Side-chain swaps in a minibinder against TnpV

The target was the TnpV protein from Emergencia sp. 1XD21-10.

Target sequence: MNKRKISGERRKRMDLQKEEISYRKMGNVYLPEFQEDSEELIMEETVGKYGMMRARFLYEEKGATYSSMNLQGTLLPHLKEVNQTAEEMREMLIQKRVEALGLSEEMKNENPIKWVSSMQQITMEVENAIERELITI

Starting binder sequence: QNLKDLKKSTKKFRFKFPKSNGLSIEPMEDLILMMLLERFSDGNYSVEMDETEDGDYIYFDVTVRKIQ

Structure prediction before any mutation:
């Protein structure tokens, strides 16, 4: 039966300004030869997992701060900075906890069930700390 | 006139957002616009967005056209 990719009904056109960029809907019938200039951007790779979490928190819980950063053009740099800091914190905290618990490749081979459950617990604790210290502040 | 390639006057992008992050459409659009402002600061541009949901992702197909 017919399955089709469904385009969203919502179209939004926004102005990009240094001086003025008008927001308007445009027909594009005369531009097929320009479609070869397309570029795919994956937003998660740009601001990261923690940048997305921070954006959600600000939008939902700190709307005035979100709006101020958006209007000032500082939101995107902030999200990138939060993500970089969070990734560094994650790597550091996982390493410290792995060392503190003595989790090694030898233990992984000798008792893989315990190794997996320990790593899952460490990961959960580290993610909670990141959320508490960097995301929901 | 410093445009060496008329194809550079119109650019198309596809942005991909995982639904699992729970982000609303408006912040997604705001982030896209900020990224475009980093790239297109030397004149007037028009931006058109069309969102599509597919699987675990929301996609924005974006067309940026230089006005002048």
């Amino acid at each position: 039966m017919n399955k089709r990719k469904i385009s969203g009904e919502r179209r939004k056109r926004m102005d990009l300004q240094k001086e003025e960029i008008s927001y308007r809907k445009m027909g594009n019938v005369y531009l097929p030869e320009f479609q070869e200039d397309s570029e795919e951007l994956i937003m998660e790779e740009t601001v990261g997992k923690y940048g997305m979490m921070r954006a959600r928190f600000l939008y939902e819980e700190k709307g005035a701060t979100y709006s101020s950063m958006n209007l000032q053009g500082t939101l995107l740099p902030h999200l990138k900075e939060v993500n970089q800091t969070a990734e560094e914190m994650r790597e550091m905290l996982i390493q410290k906890r792995v060392e503190a618990l003595g989790l090694s490749e030898e233990m992984k081979n000798e008792n893989p069930i315990k190794w997996v459950s320990s790593m899952q617990q460490i990961t959960m604790e580290v993610e909670n700390a990141i959320e508490r210290e960097l995301i929901t502040i | 006139q410093n445009l060496k390639d008329l194809k550079k006057s119109t650019k198309k992008f596809r942005f991909k957002f995982p639904k699992s992050n729970g982000l609303s459409i408006e912040p997604m659009e705001d982030l896209i616009l900020m990224m475009l402002l980093e790239r297109f600061s030397d004149g007037n541009y028009s931006v058109e967005m069309d969102e599509t949901e597919d699987g675990d992702y929301i996609y924005f197909d974006v067309t940026v056209r230089k006005i002048q």

All structures and binding effects described here were computed, and none was tested by experiment.

(1) The first mutant was Gly22Ser + Glu48His. In the binder, loop residue Gly22 grazed target Arg56 and Glu60, and Glu48, on the second strand, formed salt bridges with target Arg11 and Arg13. Predicted affinity decreased relative to the starting design, which remained the running best. The binder sat differently, with Ser22 grazing only Arg56 and His48 lacking a steady partner. Losing a negative charge beside the arginines was a plausible cause, although Ser22 may have contributed.

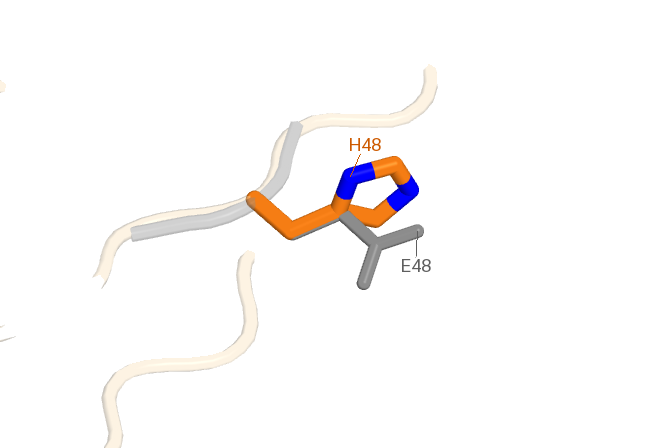
Glu48His, with the old side chain gray and the new one orange; target residues, blue in the close-ups, are too distant to appear here. Dashes in these pictures mark polar contacts in a single prediction; the discussion ignores those that don't recur across predictions.

(2) Phe17Glu + Asn44Gln + Val47Glu + Asp50Glu came next. Phe17, on the binder's first strand, lay against target Met43 and Met52, while Val47 made a backbone hydrogen bond to target Met14 and touched Met14 and Leu16. Asn44 had no steady partner, and Asp50 brushed target Arg10. Under these swaps, computed affinity went down sharply, and the binder could not be placed reliably. Putting carboxylates into two hydrophobic contacts was the likeliest cause.

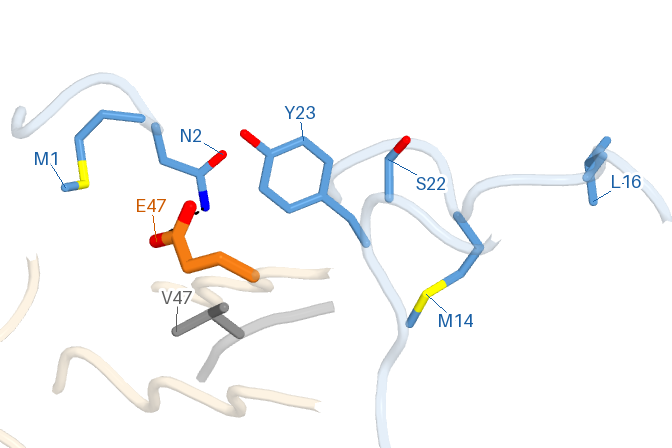
Val47Glu, with target residues including Met14, Leu16 and Tyr23.

(3) Leu36Lys + Glu51Lys changed a binder helix residue that brushed target Leu16 and a strand residue that brushed target Ser7. The binder's modelled hold was much weaker, and no dependable complex emerged. Such faint contacts did not explain the loss, although a lysine at 36 might have disturbed the binder's own hydrophobic packing.

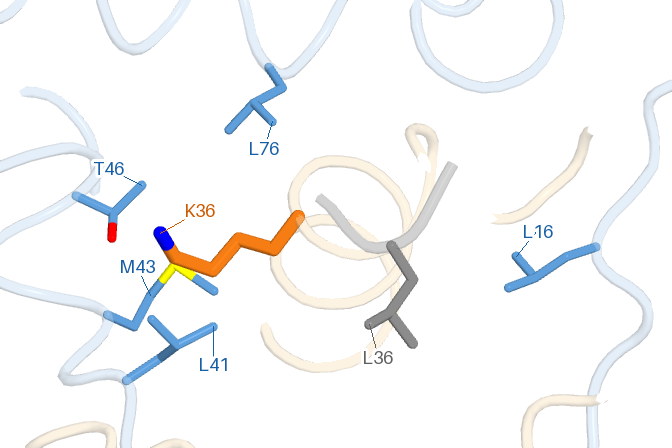
Leu36Lys, with target Leu16, Leu41, Met43, Thr46 and Leu76.

(4) Lys12Glu + Asp30Glu + Met35Glu + Glu48His altered several contact sites. Binder Lys12 touched target Gln35 and bonded through its backbone to target Glu39. On the binder's helix, Asp30 hydrogen-bonded to target Tyr66 and Asn70, and Met35 rested on target Met43 and Thr46; Glu48 still met the target arginines. The predicted verdict was strongly detrimental, with the binding geometry left uncertain. Burying a charge at 35 or placing one near the acidic target strand at 12 could have been costly, but no single swap could be blamed.

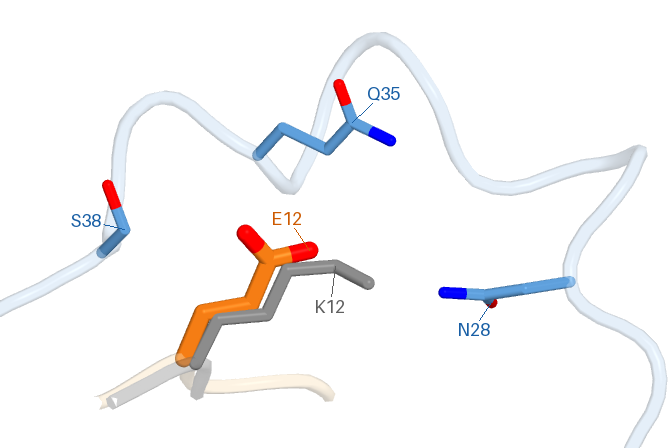
Lys12Glu, with target Asn28, Gln35 and Ser38.

(5) In Pro18Arg + Ser46Glu, the replaced binder residues were a proline touching target Glu44 at the end of the first strand and a second-strand serine without steady contacts. The pair was predicted to enhance binding greatly and became the running best. In a shifted complex, Arg18 gained a backbone hydrogen bond to Glu44, and Glu46 formed a salt bridge with target Arg13. Proline lacks a backbone NH, so replacing it may have extended the strand pairing, although the two swaps were not separated.

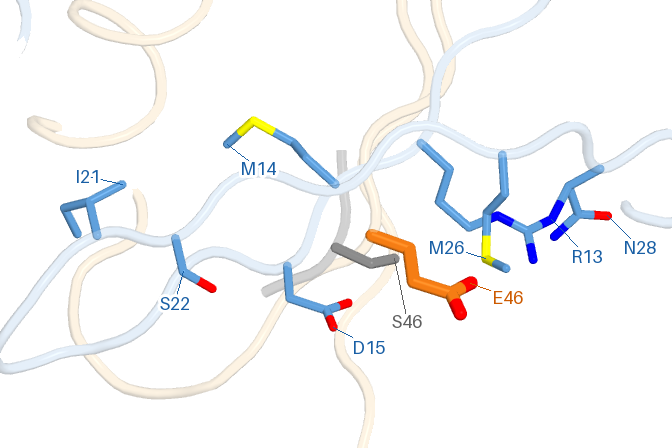
Ser46Glu, with target residues including Arg13, Met14 and Asp15.

(6) Arg18Met + Asp30Phe replaced the binder residues that hydrogen-bonded to target Glu44 and to target Tyr66 and Asn70, respectively. Owing to these swaps, the modelled complex weakened greatly and had no trustworthy arrangement. Methionine could still offer a backbone bond, so suspicion fell more on phenylalanine, which is bulky and cannot reproduce aspartate's side-chain hydrogen bonds.

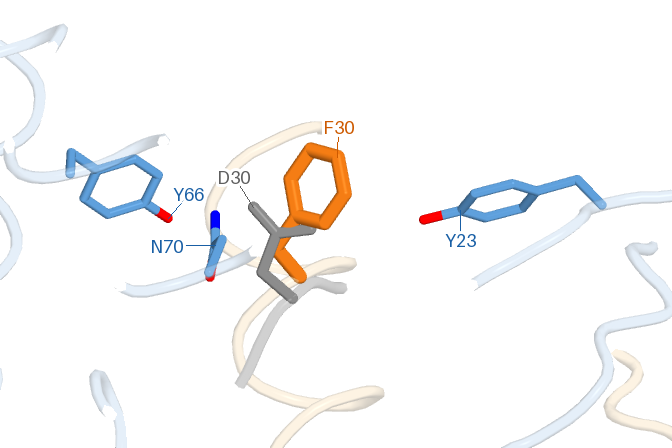
Asp30Phe, with target Tyr23, Tyr66 and Asn70.

(7) Pro27Leu + Asn44Glu changed a binder helix residue lying against target Tyr59 and Tyr66 and a loop residue skimming target Leu16 and Gln17. Predicted affinity decreased relative to the running best. Leu27 kept both tyrosines and reached target Ala55, while Glu44 skimmed target Ile6 and Ser7. As the binder shifted, it gained some contacts, but its Leu23 left Ala55, Ser24 left Tyr59, and Asp30 lost the bond to Asn70. The larger leucine may have displaced the start of the helix.

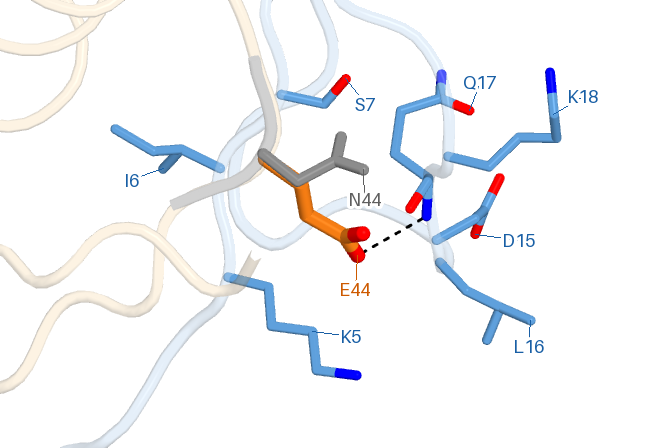
Asn44Glu, with target residues including Ile6, Ser7, Leu16 and Gln17.

(8) Leu37Met + Glu51Gln involved a binder helix residue touching target Leu16 and a strand residue with no steady partner. Computed affinity held about steady, and the running best was retained. Neither new side chain made a lasting contact. Binder Tyr45 also lost Leu16, while binder Phe13 gained target Leu41, suggesting that the Leu16 contacts were dispensable or offset.

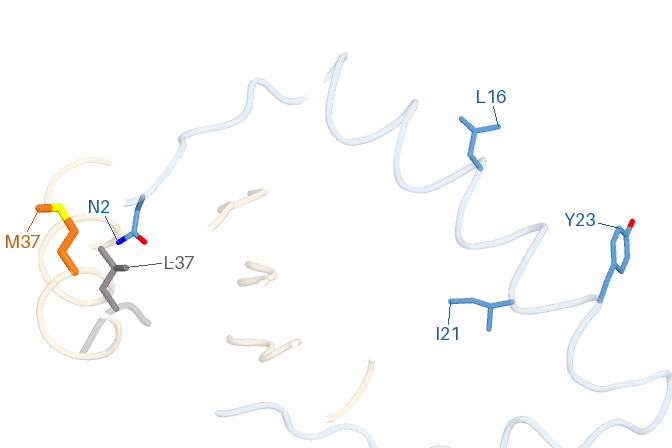
Leu37Met, with target Asn2, Leu16, Ile21 and Tyr23.

(9) Lys7Phe + Leu33Met replaced a binder loop residue resting on target Phe34 and a helix residue resting on target Met14. The binder's predicted hold was essentially unchanged, and neither swap was kept. Phe7 still met Phe34, and Met33 reached target Leu16 as well as Met14. Both sites apparently accepted these nonpolar side chains without rewarding them.

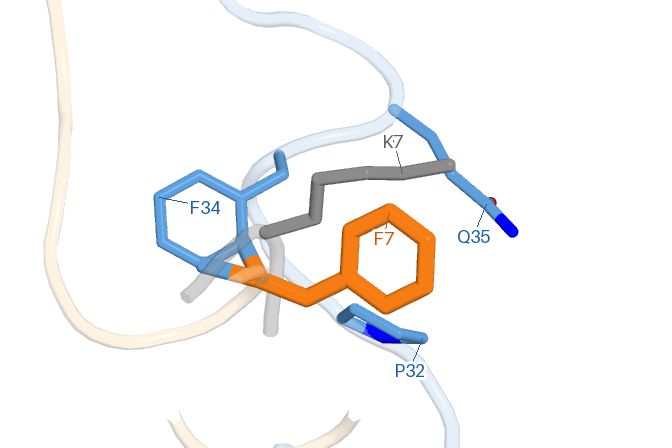
Lys7Phe, with target Pro32, Phe34 and Gln35.

(10) Lys16Asn + Asp30Tyr followed. Binder Lys16 paired through its backbone with target Leu41 and Met43 and touched Ile42, while Asp30 bonded to target Tyr66 and Asn70. The computed verdict was severely detrimental, and the binder found no reliable position. An aromatic ring may again have crowded the polar site at 30, though asparagine's low strand propensity could also have mattered.

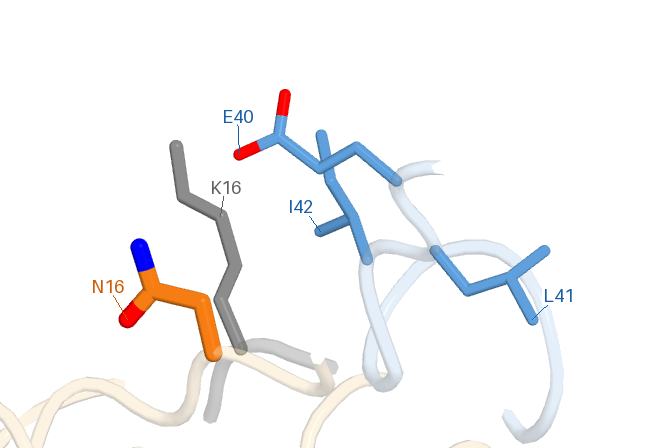
Lys16Asn, with target Glu40, Leu41 and Ile42.

(11) The next mutant was Arg18Lys + Leu36Lys + Tyr45Glu + Glu51Leu. In the binder, Arg18 bonded to target Glu44, Leu36 brushed target Leu16, Tyr45 lay against Leu16 with a backbone bond to it, and Glu51 had no steady partner. The combination was predicted to reduce binding greatly, and no credible complex was obtained. Leu36Lys had now accompanied two large losses, but a glutamate beside hydrophobic Leu16 was also a plausible cause.

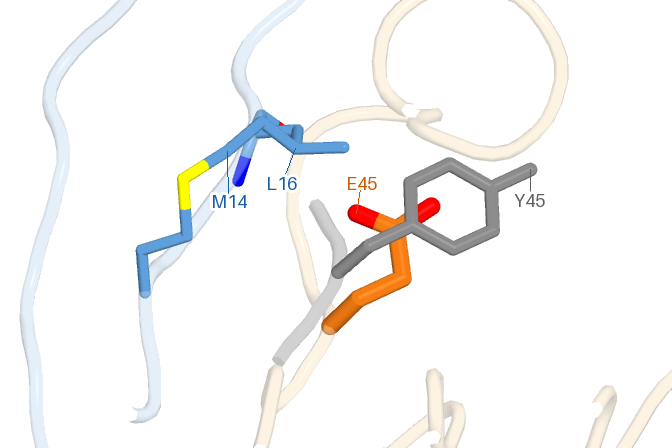
Tyr45Glu, with target Met14 and Leu16.

(12) Lys7Phe + Leu33Ile revisited the binder residues touching target Phe34 and Met14. The modelled complex stayed about as strong as before, leaving the running best in place. Phe7 met target Pro32 as well as Phe34, and Ile33 kept Met14. The exact shape of the hydrophobic side chain at 33 seemed to matter little.

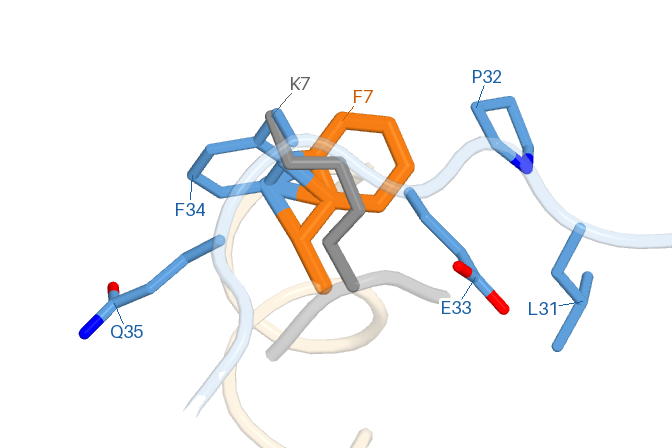
Lys7Phe, with target residues including Pro32, Glu33 and Phe34.

(13) Lys8Gly + Met35Val changed a binder loop residue without steady contacts and a helix residue then nestled against target Met43, Thr46 and Leu76. Predicted affinity increased, and this mutant became the running best. Gly8 made no steady contact, and Val35 only skimmed methionine's former partners. A smaller nonpolar residue may have let the helix settle better as the binder shifted, but loop flexibility from glycine could also have helped.

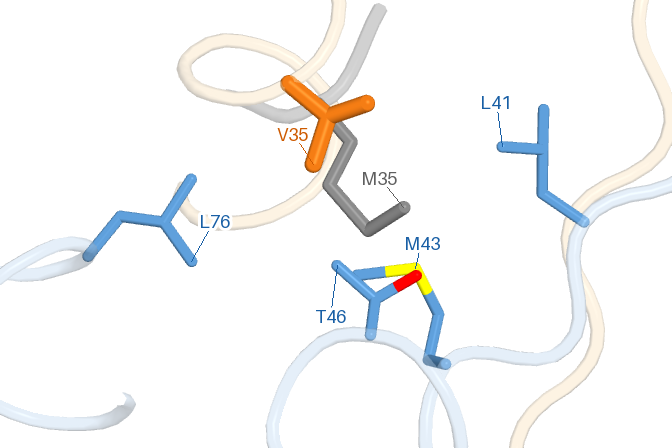
Met35Val, with target Leu41, Met43, Thr46 and Leu76.

(14) Lys16Gln + Met34Leu + Tyr45Phe + Glu46Ser was built on that design. Binder Lys16 still paired with target Leu41 and Met43, and Met34 touched target Asn70, Leu75 and Leu76; Tyr45 and Glu46 by then had no steady partners. Computed affinity went up, and all four swaps were carried forward. Gln16 preserved the pairing and the contact with target Ile42, and Leu34 touched only the two leucines. Phe45 grazed target Lys12, Arg13 and Met14, while Ser46 remained unengaged. Leucine may have suited its hydrophobic patch better, though no swap was isolated. The earlier salt bridge at 46 appeared unnecessary in this setting.

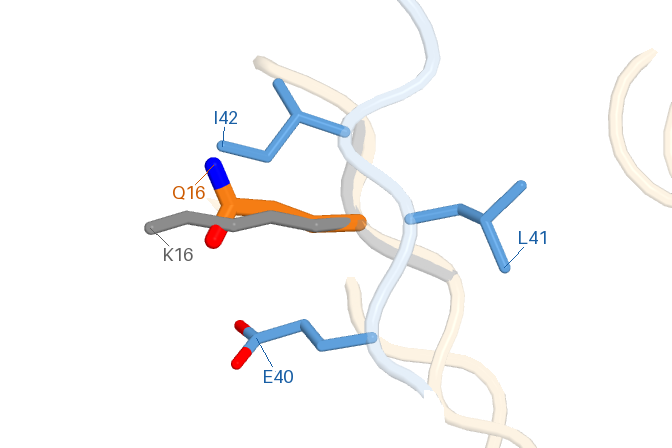
Lys16Gln, with target Glu40, Leu41 and Ile42.

(15) Lys7Ala + Asn44Asp altered two binder loop residues that had no steady target contacts at this stage. The binder's predicted hold was about the same, and the running best stood. Ala7 stayed unengaged, Asp44 brushed target Gly8, and binder Lys12 picked up target Glu36. Both swapped positions seemed peripheral.

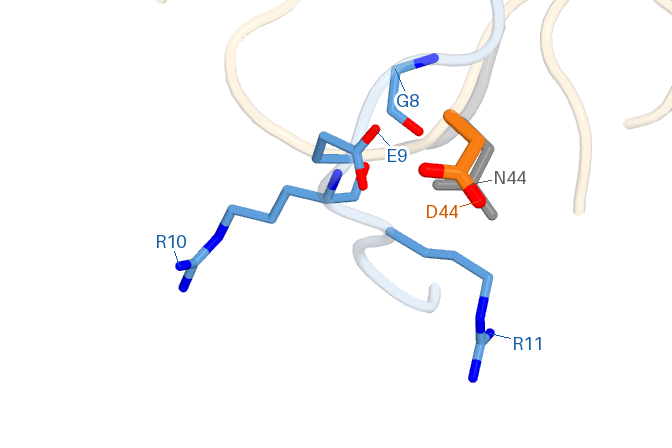
Asn44Asp, with target Gly8, Glu9, Arg10 and Arg11.

(16) Arg18Ile + Asp30Asn + Gly55Ser + Gln68Phe combined two contact sites with two unengaged binder loop positions. Arg18 made its backbone bond to target Glu44, and Asp30 bonded to target Tyr66 and touched Asn70. The modelled verdict was detrimental, and the swaps were not kept. Ile18 preserved the backbone bond, Asn30 bonded to both Tyr66 and Asn70, and Ser55 and Phe68 stayed unengaged. Despite gains elsewhere, binder Asn21, Pro27 and Leu31 lost target Met52, Tyr66 and Leu79, respectively. Those losses, or the removal of charge at 18 and 30, may have outweighed the preserved bonds.

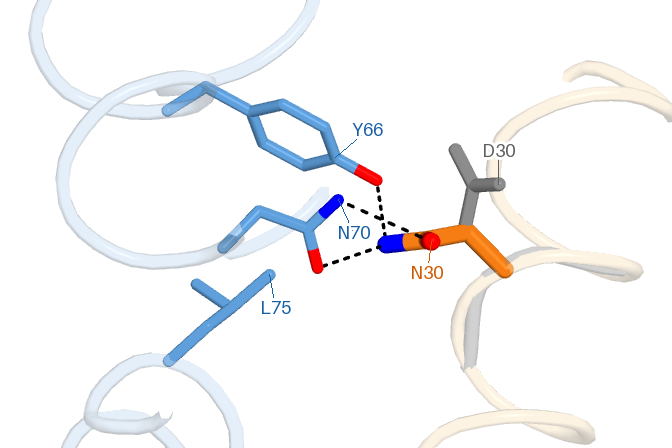
Asp30Asn, with target Tyr66, Asn70 and Leu75.

The best design overall was mutant 14, whose interface was modelled with confidence and whose predicted binding was far better than at the start. It carried Lys8Gly + Lys16Gln + Pro18Arg + Met34Leu + Met35Val + Tyr45Phe, with position 46 restored to serine.

Final binder sequence: QNLKDLKGSTKKFRFQFRKSNGLSIEPMEDLILLVLLERFSDGNFSVEMDETEDGDYIYFDVTVRKIQ

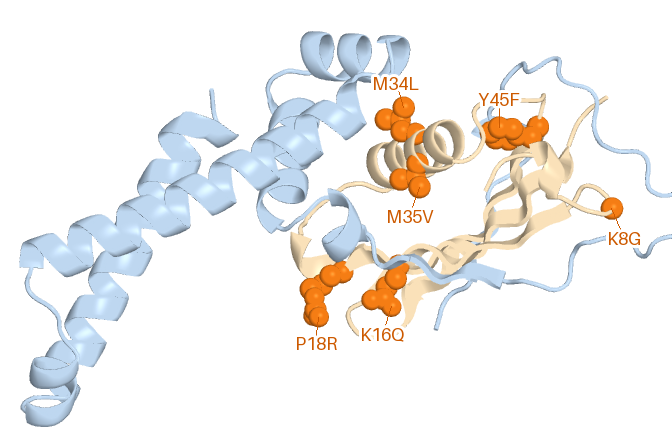
The final complex, with the target pale blue, the binder pale orange and side chains that differ from the start as orange spheres.

The predictions favored a binder that held this target with a strand and a helix. Binder residues 12, 14 and 16 paired through their backbones with target Glu39, Leu41 and Met43, and Arg18 continued the bonding to Glu44. Glutamine or lysine served at 16, while phenylalanines at 13, 15 and 17 covered target Leu41, Met43 and Met52. Further along the binder, Leu23 met target Ala55 and Arg56, compact Pro27 lay against target Tyr59 and Tyr66, and Glu26 and Asp30 hydrogen-bonded to those tyrosines. Binder leucines at 31 and 34 covered target Leu75, Leu76 and Leu79, with a small nonpolar residue favored at 35. Binder Glu38 and Arg39 supplied salt bridges to target Lys80 and Glu39.

The predictions argued against replacing binder Asp30, especially with an aromatic residue, against proline at 18 or leucine at 27, and against charges at hydrophobic positions 17, 35, 36, 45 and 47. They also favored keeping Glu48, while changes at 7, 33 and 37 made little difference. Because every mutant combined swaps, each of these preferences remained an inference.